User: The target is a bacterial luciferase-like domain-containing protein. Its site spans helices, strands and loops, and the binder is a nanobody.

Target: MEQLGKTTRPIGIHSPGFVATTDAEAQETLWPHYQTMFGRLGRERGWLPTTKDRYLEEIHHGSLYVGSPETVAKKIATTMRDLKIQRFDMKYSTGPVPHQALLTCIQLYGEKVIPMVHELLKA

Starting nanobody: QVQLVESGGGLVQAGGSLRLSCAASGRIFSLLEMGWFRQAPGKERESVAAISAGGGSAHYADSVKGRFTISRDNSKNTVYLQMNSLKPEDTAVYYCAALSLIDYDPDGLYFYWGQGTQVTVSS

How should I read the outcomes?

Model: All structures and binding effects here are computed predictions, not laboratory measurements. Each round mutates the running best and is compared with it. Numbering is sequential along each chain, with no antibody scheme.

User: What do I51P in CDR2 and L99F in CDR3 do?

Model: Binder Ile51 has no stable contact, while Leu99 rests on target Trp47. The pair gives a predicted loss. Phe99 adds target Phe38 and Leu41, but binder Glu33 and Ala50 lose contacts with Trp47, perhaps because proline distorts CDR2.

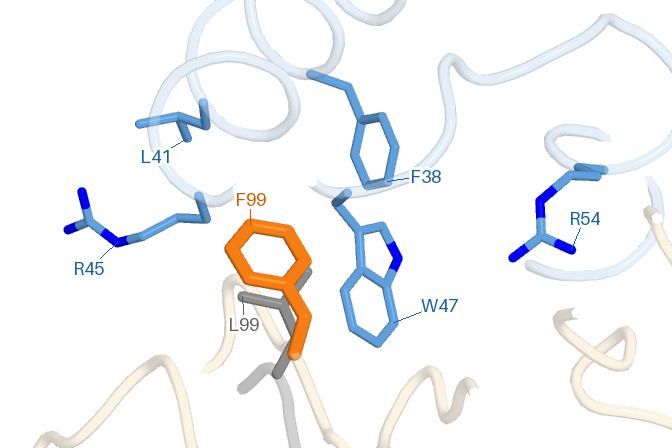
L99F (old side chain gray, new orange) beside target Phe38, Leu41 and Trp47 (blue). In every panel, a dashed line is a polar contact in that particular model; only those that persist from model to model count as bonds in the text.

User: And R27Y with G55F?

Model: Arg27 in CDR1 lies against target Ile11 and hydrogen-bonds to the backbone of Leu83 and Lys84; Gly55 in CDR2 grazes target Glu57. The calculation strongly disfavors the pair. No reliable pose emerges, so contacts cannot explain why.

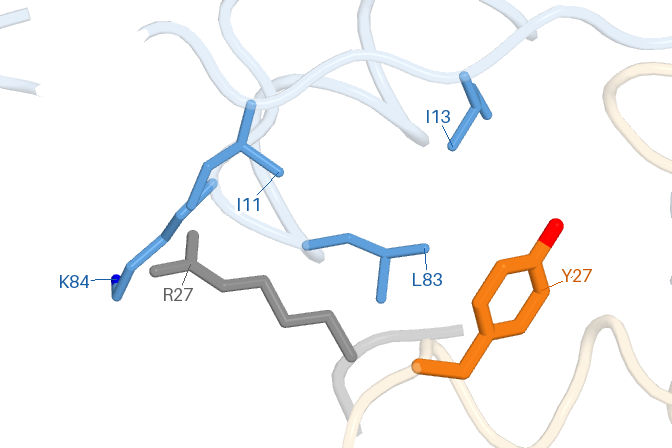
R27Y, overlaid on the earlier pose, near target Ile11, Leu83 and Lys84.

User: What about R27H with G54A?

Model: Binder Arg27 holds those backbone bonds, and Gly54 brushes target Glu57 and His61. This variant underperforms in silico. Ala54 meets His61, while His27 keeps only Ile11, probably being too short to replace arginine's bonds.

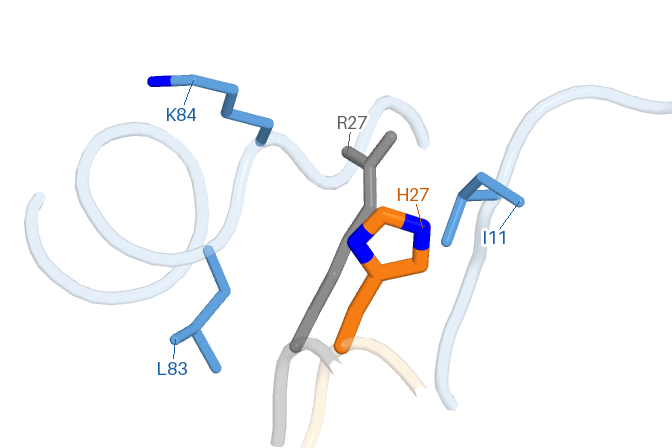
R27H beside target Ile11, Leu83 and Lys84.

User: How does L99F fare alone?

Model: Replacing the leucine on target Trp47 is predicted to be tolerated, without gain, so the start remains the running best. Phe99 adds target Phe38. This implicates proline, alone or in combination, in the first round's loss.

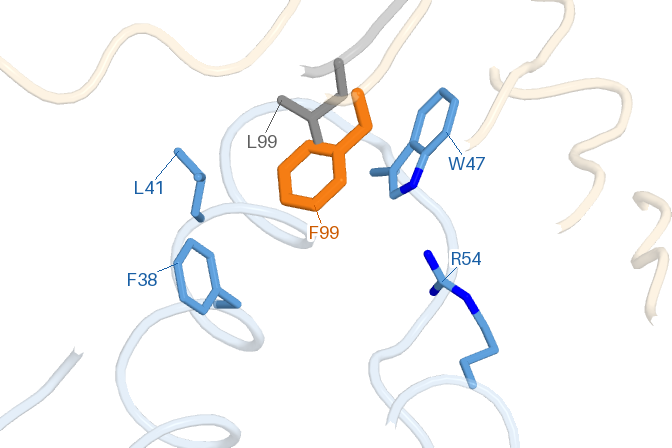
L99F among target Phe38, Leu41 and Trp47.

User: What of S52G with L101R?

Model: Ser52 in CDR2 hydrogen-bonds to target Glu57; Leu101 in CDR3 touches target Pro16 and Phe38, its backbone bonding to Lys91. The pair brings a predicted gain and becomes the running best. Arg101 keeps those contacts and hydrogen-bonds to target Tyr34, which plausibly suits a long chain with a polar tip. Gly52 may let CDR2 resettle, as binder Gly54's backbone now bonds to Glu57. Neither mutation can be credited alone.

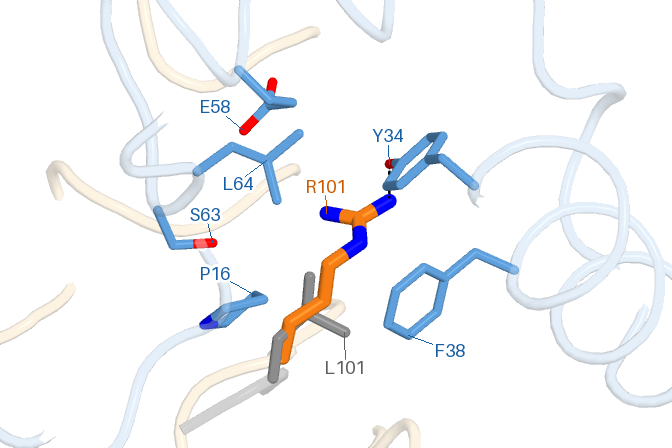
L101R among target Pro16, Tyr34 and Phe38.

User: And L31E with P106V?

Model: Leu31 in CDR1 sits against target Gly62 and Leu83; Pro106 in CDR3 skims target His14 and Lys91. A large predicted loss follows. Glu31 hydrogen-bonds to target Tyr65, but placing charge against nonpolar Leu83 is probably costly. Val106 finds no lasting partner.

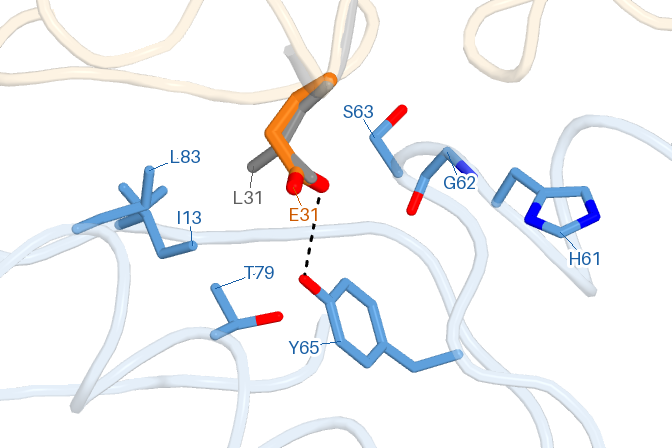
L31E near target Ser63, Tyr65 and Leu83.

User: What does G108D do?

Model: Gly108 in CDR3 hardly reaches target Lys91. The mutation is neutral in silico and is not kept. Asp108 forms a salt bridge with target Arg45, perhaps only repaying the cost of shedding water.

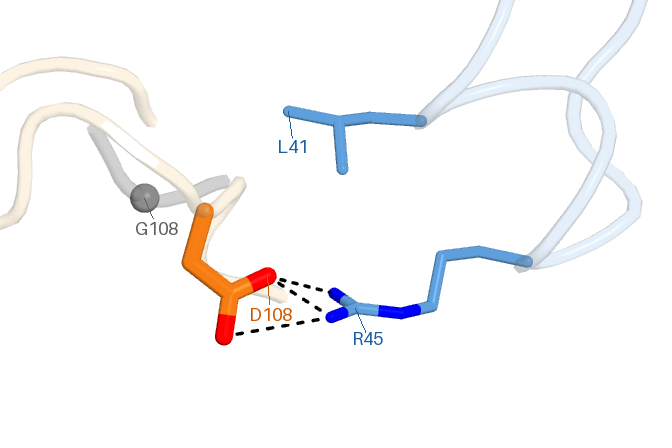
G108D beside target Leu41 and Arg45.

User: And P106G?

Model: Binder Pro106 lightly touches target His14 and Lys91. Glycine is predicted to be tolerated, leaving the running best unchanged. Its backbone bonds to Lys91, though extra flexibility may offset that.

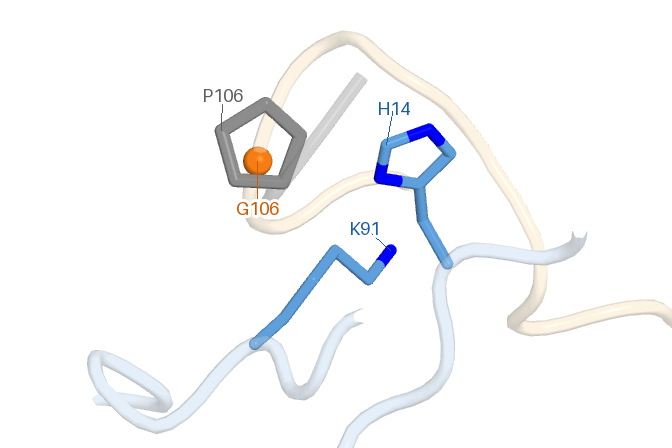
P106G near target His14 and Lys91.

User: How about G55A with H59Q?

Model: In CDR2, Gly55's backbone bonds to target Glu57, while His59 bonds to target Asp53 and touches Arg54. The calculation shows no clear preference, so neither is kept. Gln59 bonds to target Pro49 and Arg54, but three binder glycine positions lose their bonds to Glu57, suggesting an even trade.

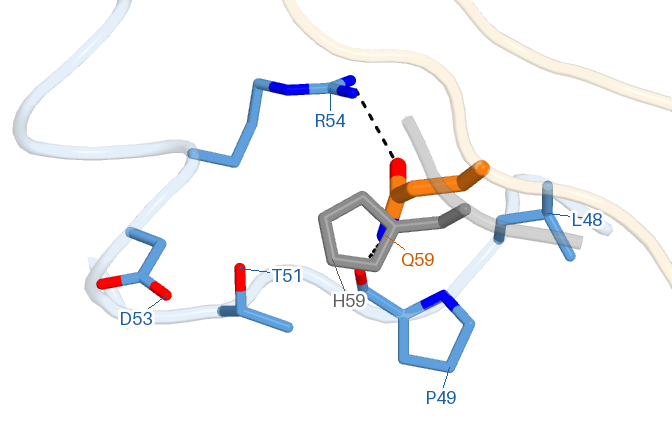
H59Q near target Pro49, Asp53 and Arg54.

User: What happens with A50K?

Model: Ala50 in CDR2 nestles against target Trp47. Lysine is predicted to be very damaging. It bonds to the backbone of target Leu48 and Pro49 but approaches Arg54, where repulsion likely outweighs those bonds.

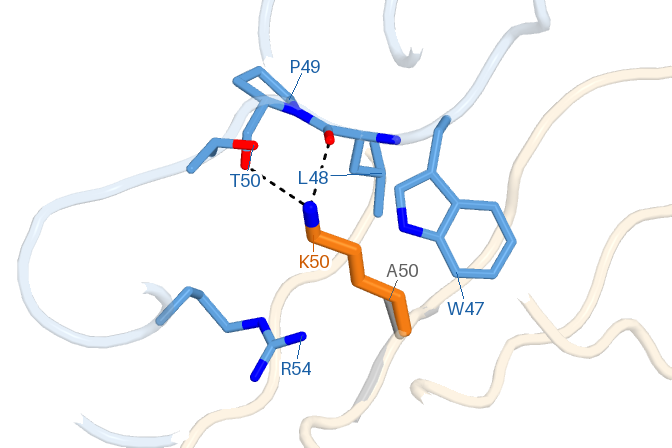
A50K among target Trp47, Leu48, Pro49 and Arg54.

User: And D103N?

Model: Asp103 in CDR3 pairs backbones with target His14 and forms a salt bridge with Lys91. Asparagine outperforms it in silico and joins the running best. Asn103 keeps the His14 bond and trades the bridge for a backbone bond to Lys91, while binder Tyr104 settles onto His14. A neutral amide may be cheaper to bury here.

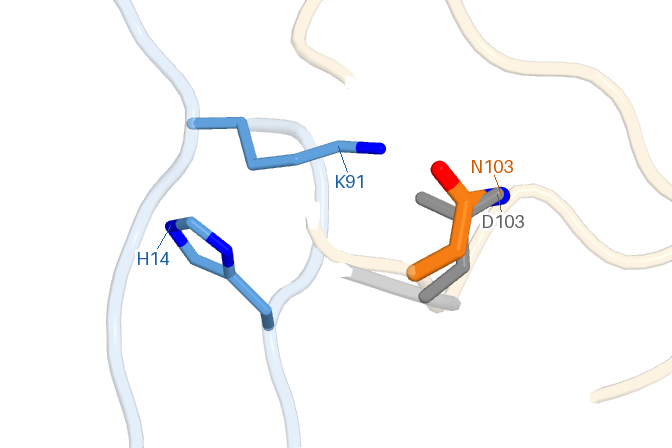
D103N beside target His14 and Lys91.

User: What about S57D with L109Y?

Model: Ser57 in CDR2 bonds to target Asp53 and Glu57; Leu109 in CDR3 covers target Phe38 and Leu41. The pair is heavily disfavored by the calculation. Asp57 contacts target Arg54 and Glu57, while Tyr109 loses hold of the nonpolar patch, possibly because its ring fits poorly.

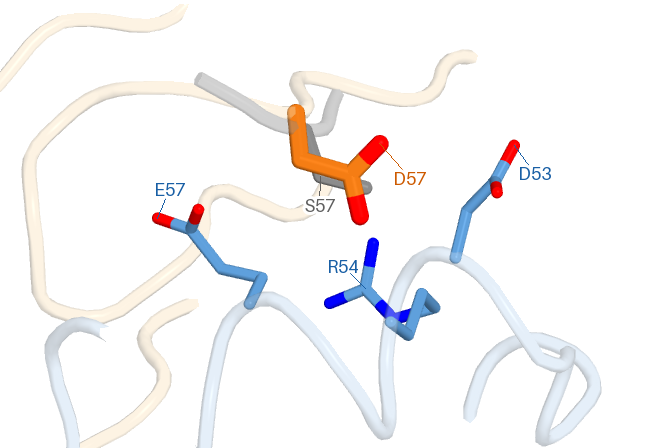
S57D near target Asp53, Arg54 and Glu57.

User: And S57D with F111I?

Model: Binder Ser57 has those same bonds, and Phe111 in CDR3 leans on target Arg45 and Trp47. This pair is predicted to be advantageous and becomes the running best. Asp57 forms a salt bridge with target Arg54 despite nearby Asp53, and Ile111 retains both partners. Either could contribute, and L109Y now looks the likelier cause of the previous loss.

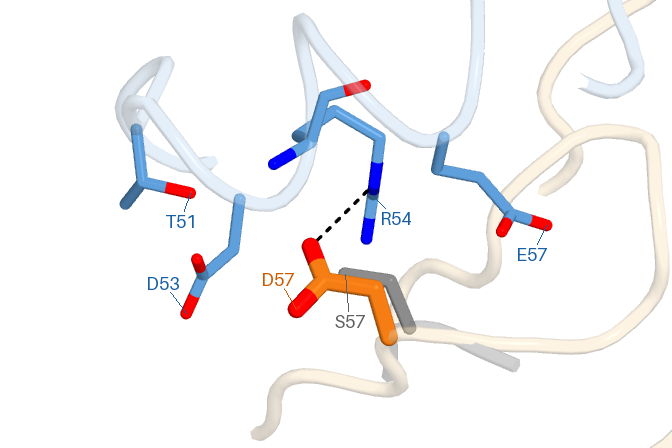
S57D among target Thr51, Asp53, Arg54 and Glu57.

User: What do A97E and Y104L do?

Model: In CDR3, Ala97 touches target Trp47, and Tyr104 touches target His14. The predicted loss is large. Glu97 scarcely meets Trp47, and Leu104 leaves His14, so lost packing at either position could be responsible.

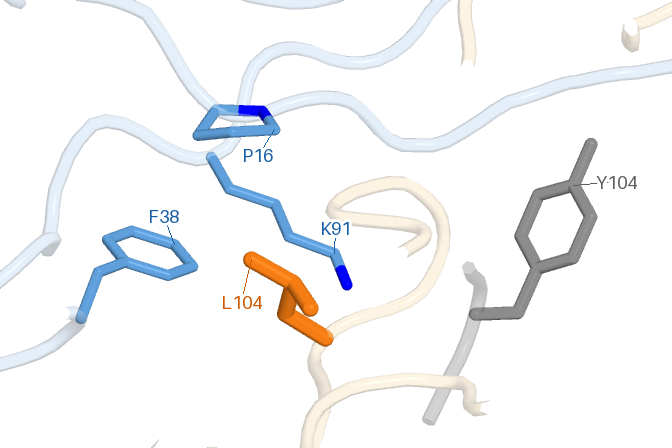
Y104L, with the old binder overlaid on the new pose, near target Pro16, Phe38 and Lys91.

User: How does R101K compare?

Model: Binder Arg101 contacts target Pro16, Tyr34, Phe38 and Lys91. Lysine performs about equally in silico, so arginine stays. Lys101 reproduces the contacts, including the Tyr34 hydrogen bond, suggesting that either long, positive side chain serves.

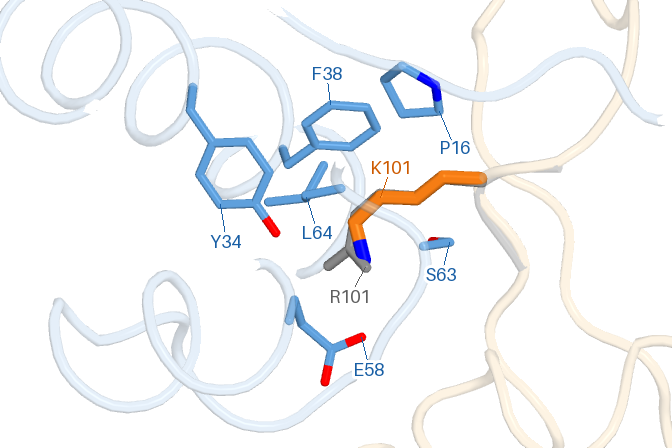
R101K among target Pro16, Tyr34 and Phe38.

User: And A53W?

Model: Ala53 in CDR2 bonds through its backbone to target Glu58. Tryptophan underperforms badly in silico. It spreads over target Glu57, Glu58, His61 and Gly62 but loses that bond, probably because its bulk displaces the loop.

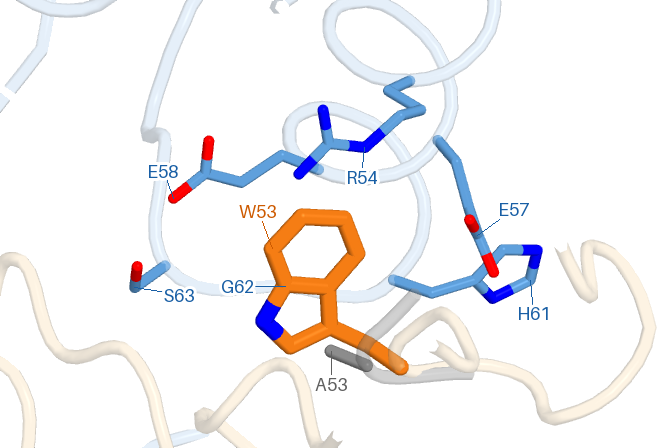
A53W beside target Glu57, Glu58, His61 and Gly62.

User: What about D57Y with L109P?

Model: Binder Asp57 bridges to target Arg54; binder Leu109 covers target Phe38, Leu41 and Arg45, with a backbone bond to the last. The pair is predicted to be severely damaging. Tyr57 touches Arg54 without a salt bridge, and Pro109 makes no sustained contact. Both losses plausibly matter.

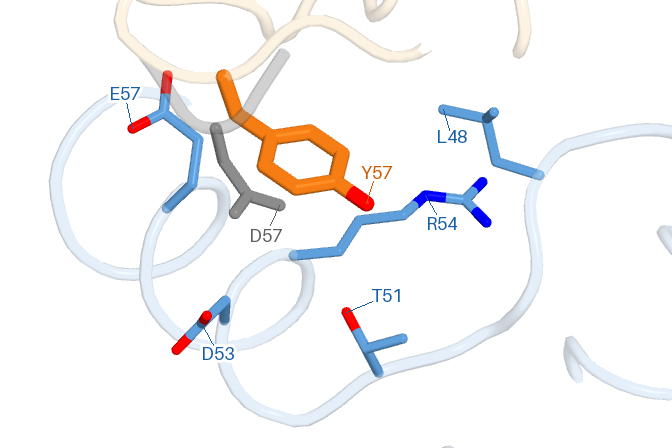
D57Y near target Asp53, Arg54 and Glu57.

User: Which design is best overall?

Model: The one carrying S52G, S57D, L101R, D103N and F111I. It far outperforms the start in silico, with a confidently modelled interface.

Final nanobody: QVQLVESGGGLVQAGGSLRLSCAASGRIFSLLEMGWFRQAPGKERESVAAIGAGGGDAHYADSVKGRFTISRDNSKNTVYLQMNSLKPEDTAVYYCAALSRINYDPDGLYIYWGQGTQVTVSS

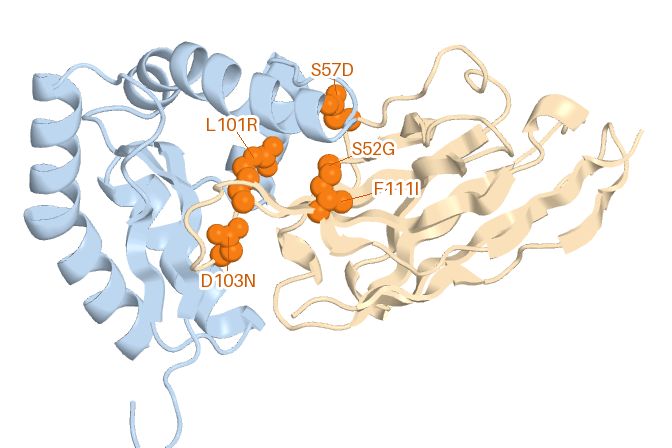
The final complex, target pale blue and binder pale orange, with side chains changed from the start as orange spheres.

User: What does this target want from a binder?

Model: The predictions favor nonpolar packing around target Trp47, supplied by binder Phe37, Ala50, Ala97, Leu99 and Ile111, with binder Leu109 covering target Phe38 and Leu41. In CDR3 they also favor a long, positive side chain at 101, reaching target Tyr34, and neutral asparagine over aspartate at 103.

The favored CDR2 has small residues whose backbone meets target Glu57 and Glu58, plus an aspartate at 57 facing target Arg54. CDR1 keeps Arg27 and Leu31 against target Leu83.

The calculation argues against lysine at binder position 50 and tryptophan at 53, although both add contacts. With less certainty, because the mutations come in pairs, it also disfavors glutamate at 31 or 97, proline at 51, and replacing Arg27 or Leu109.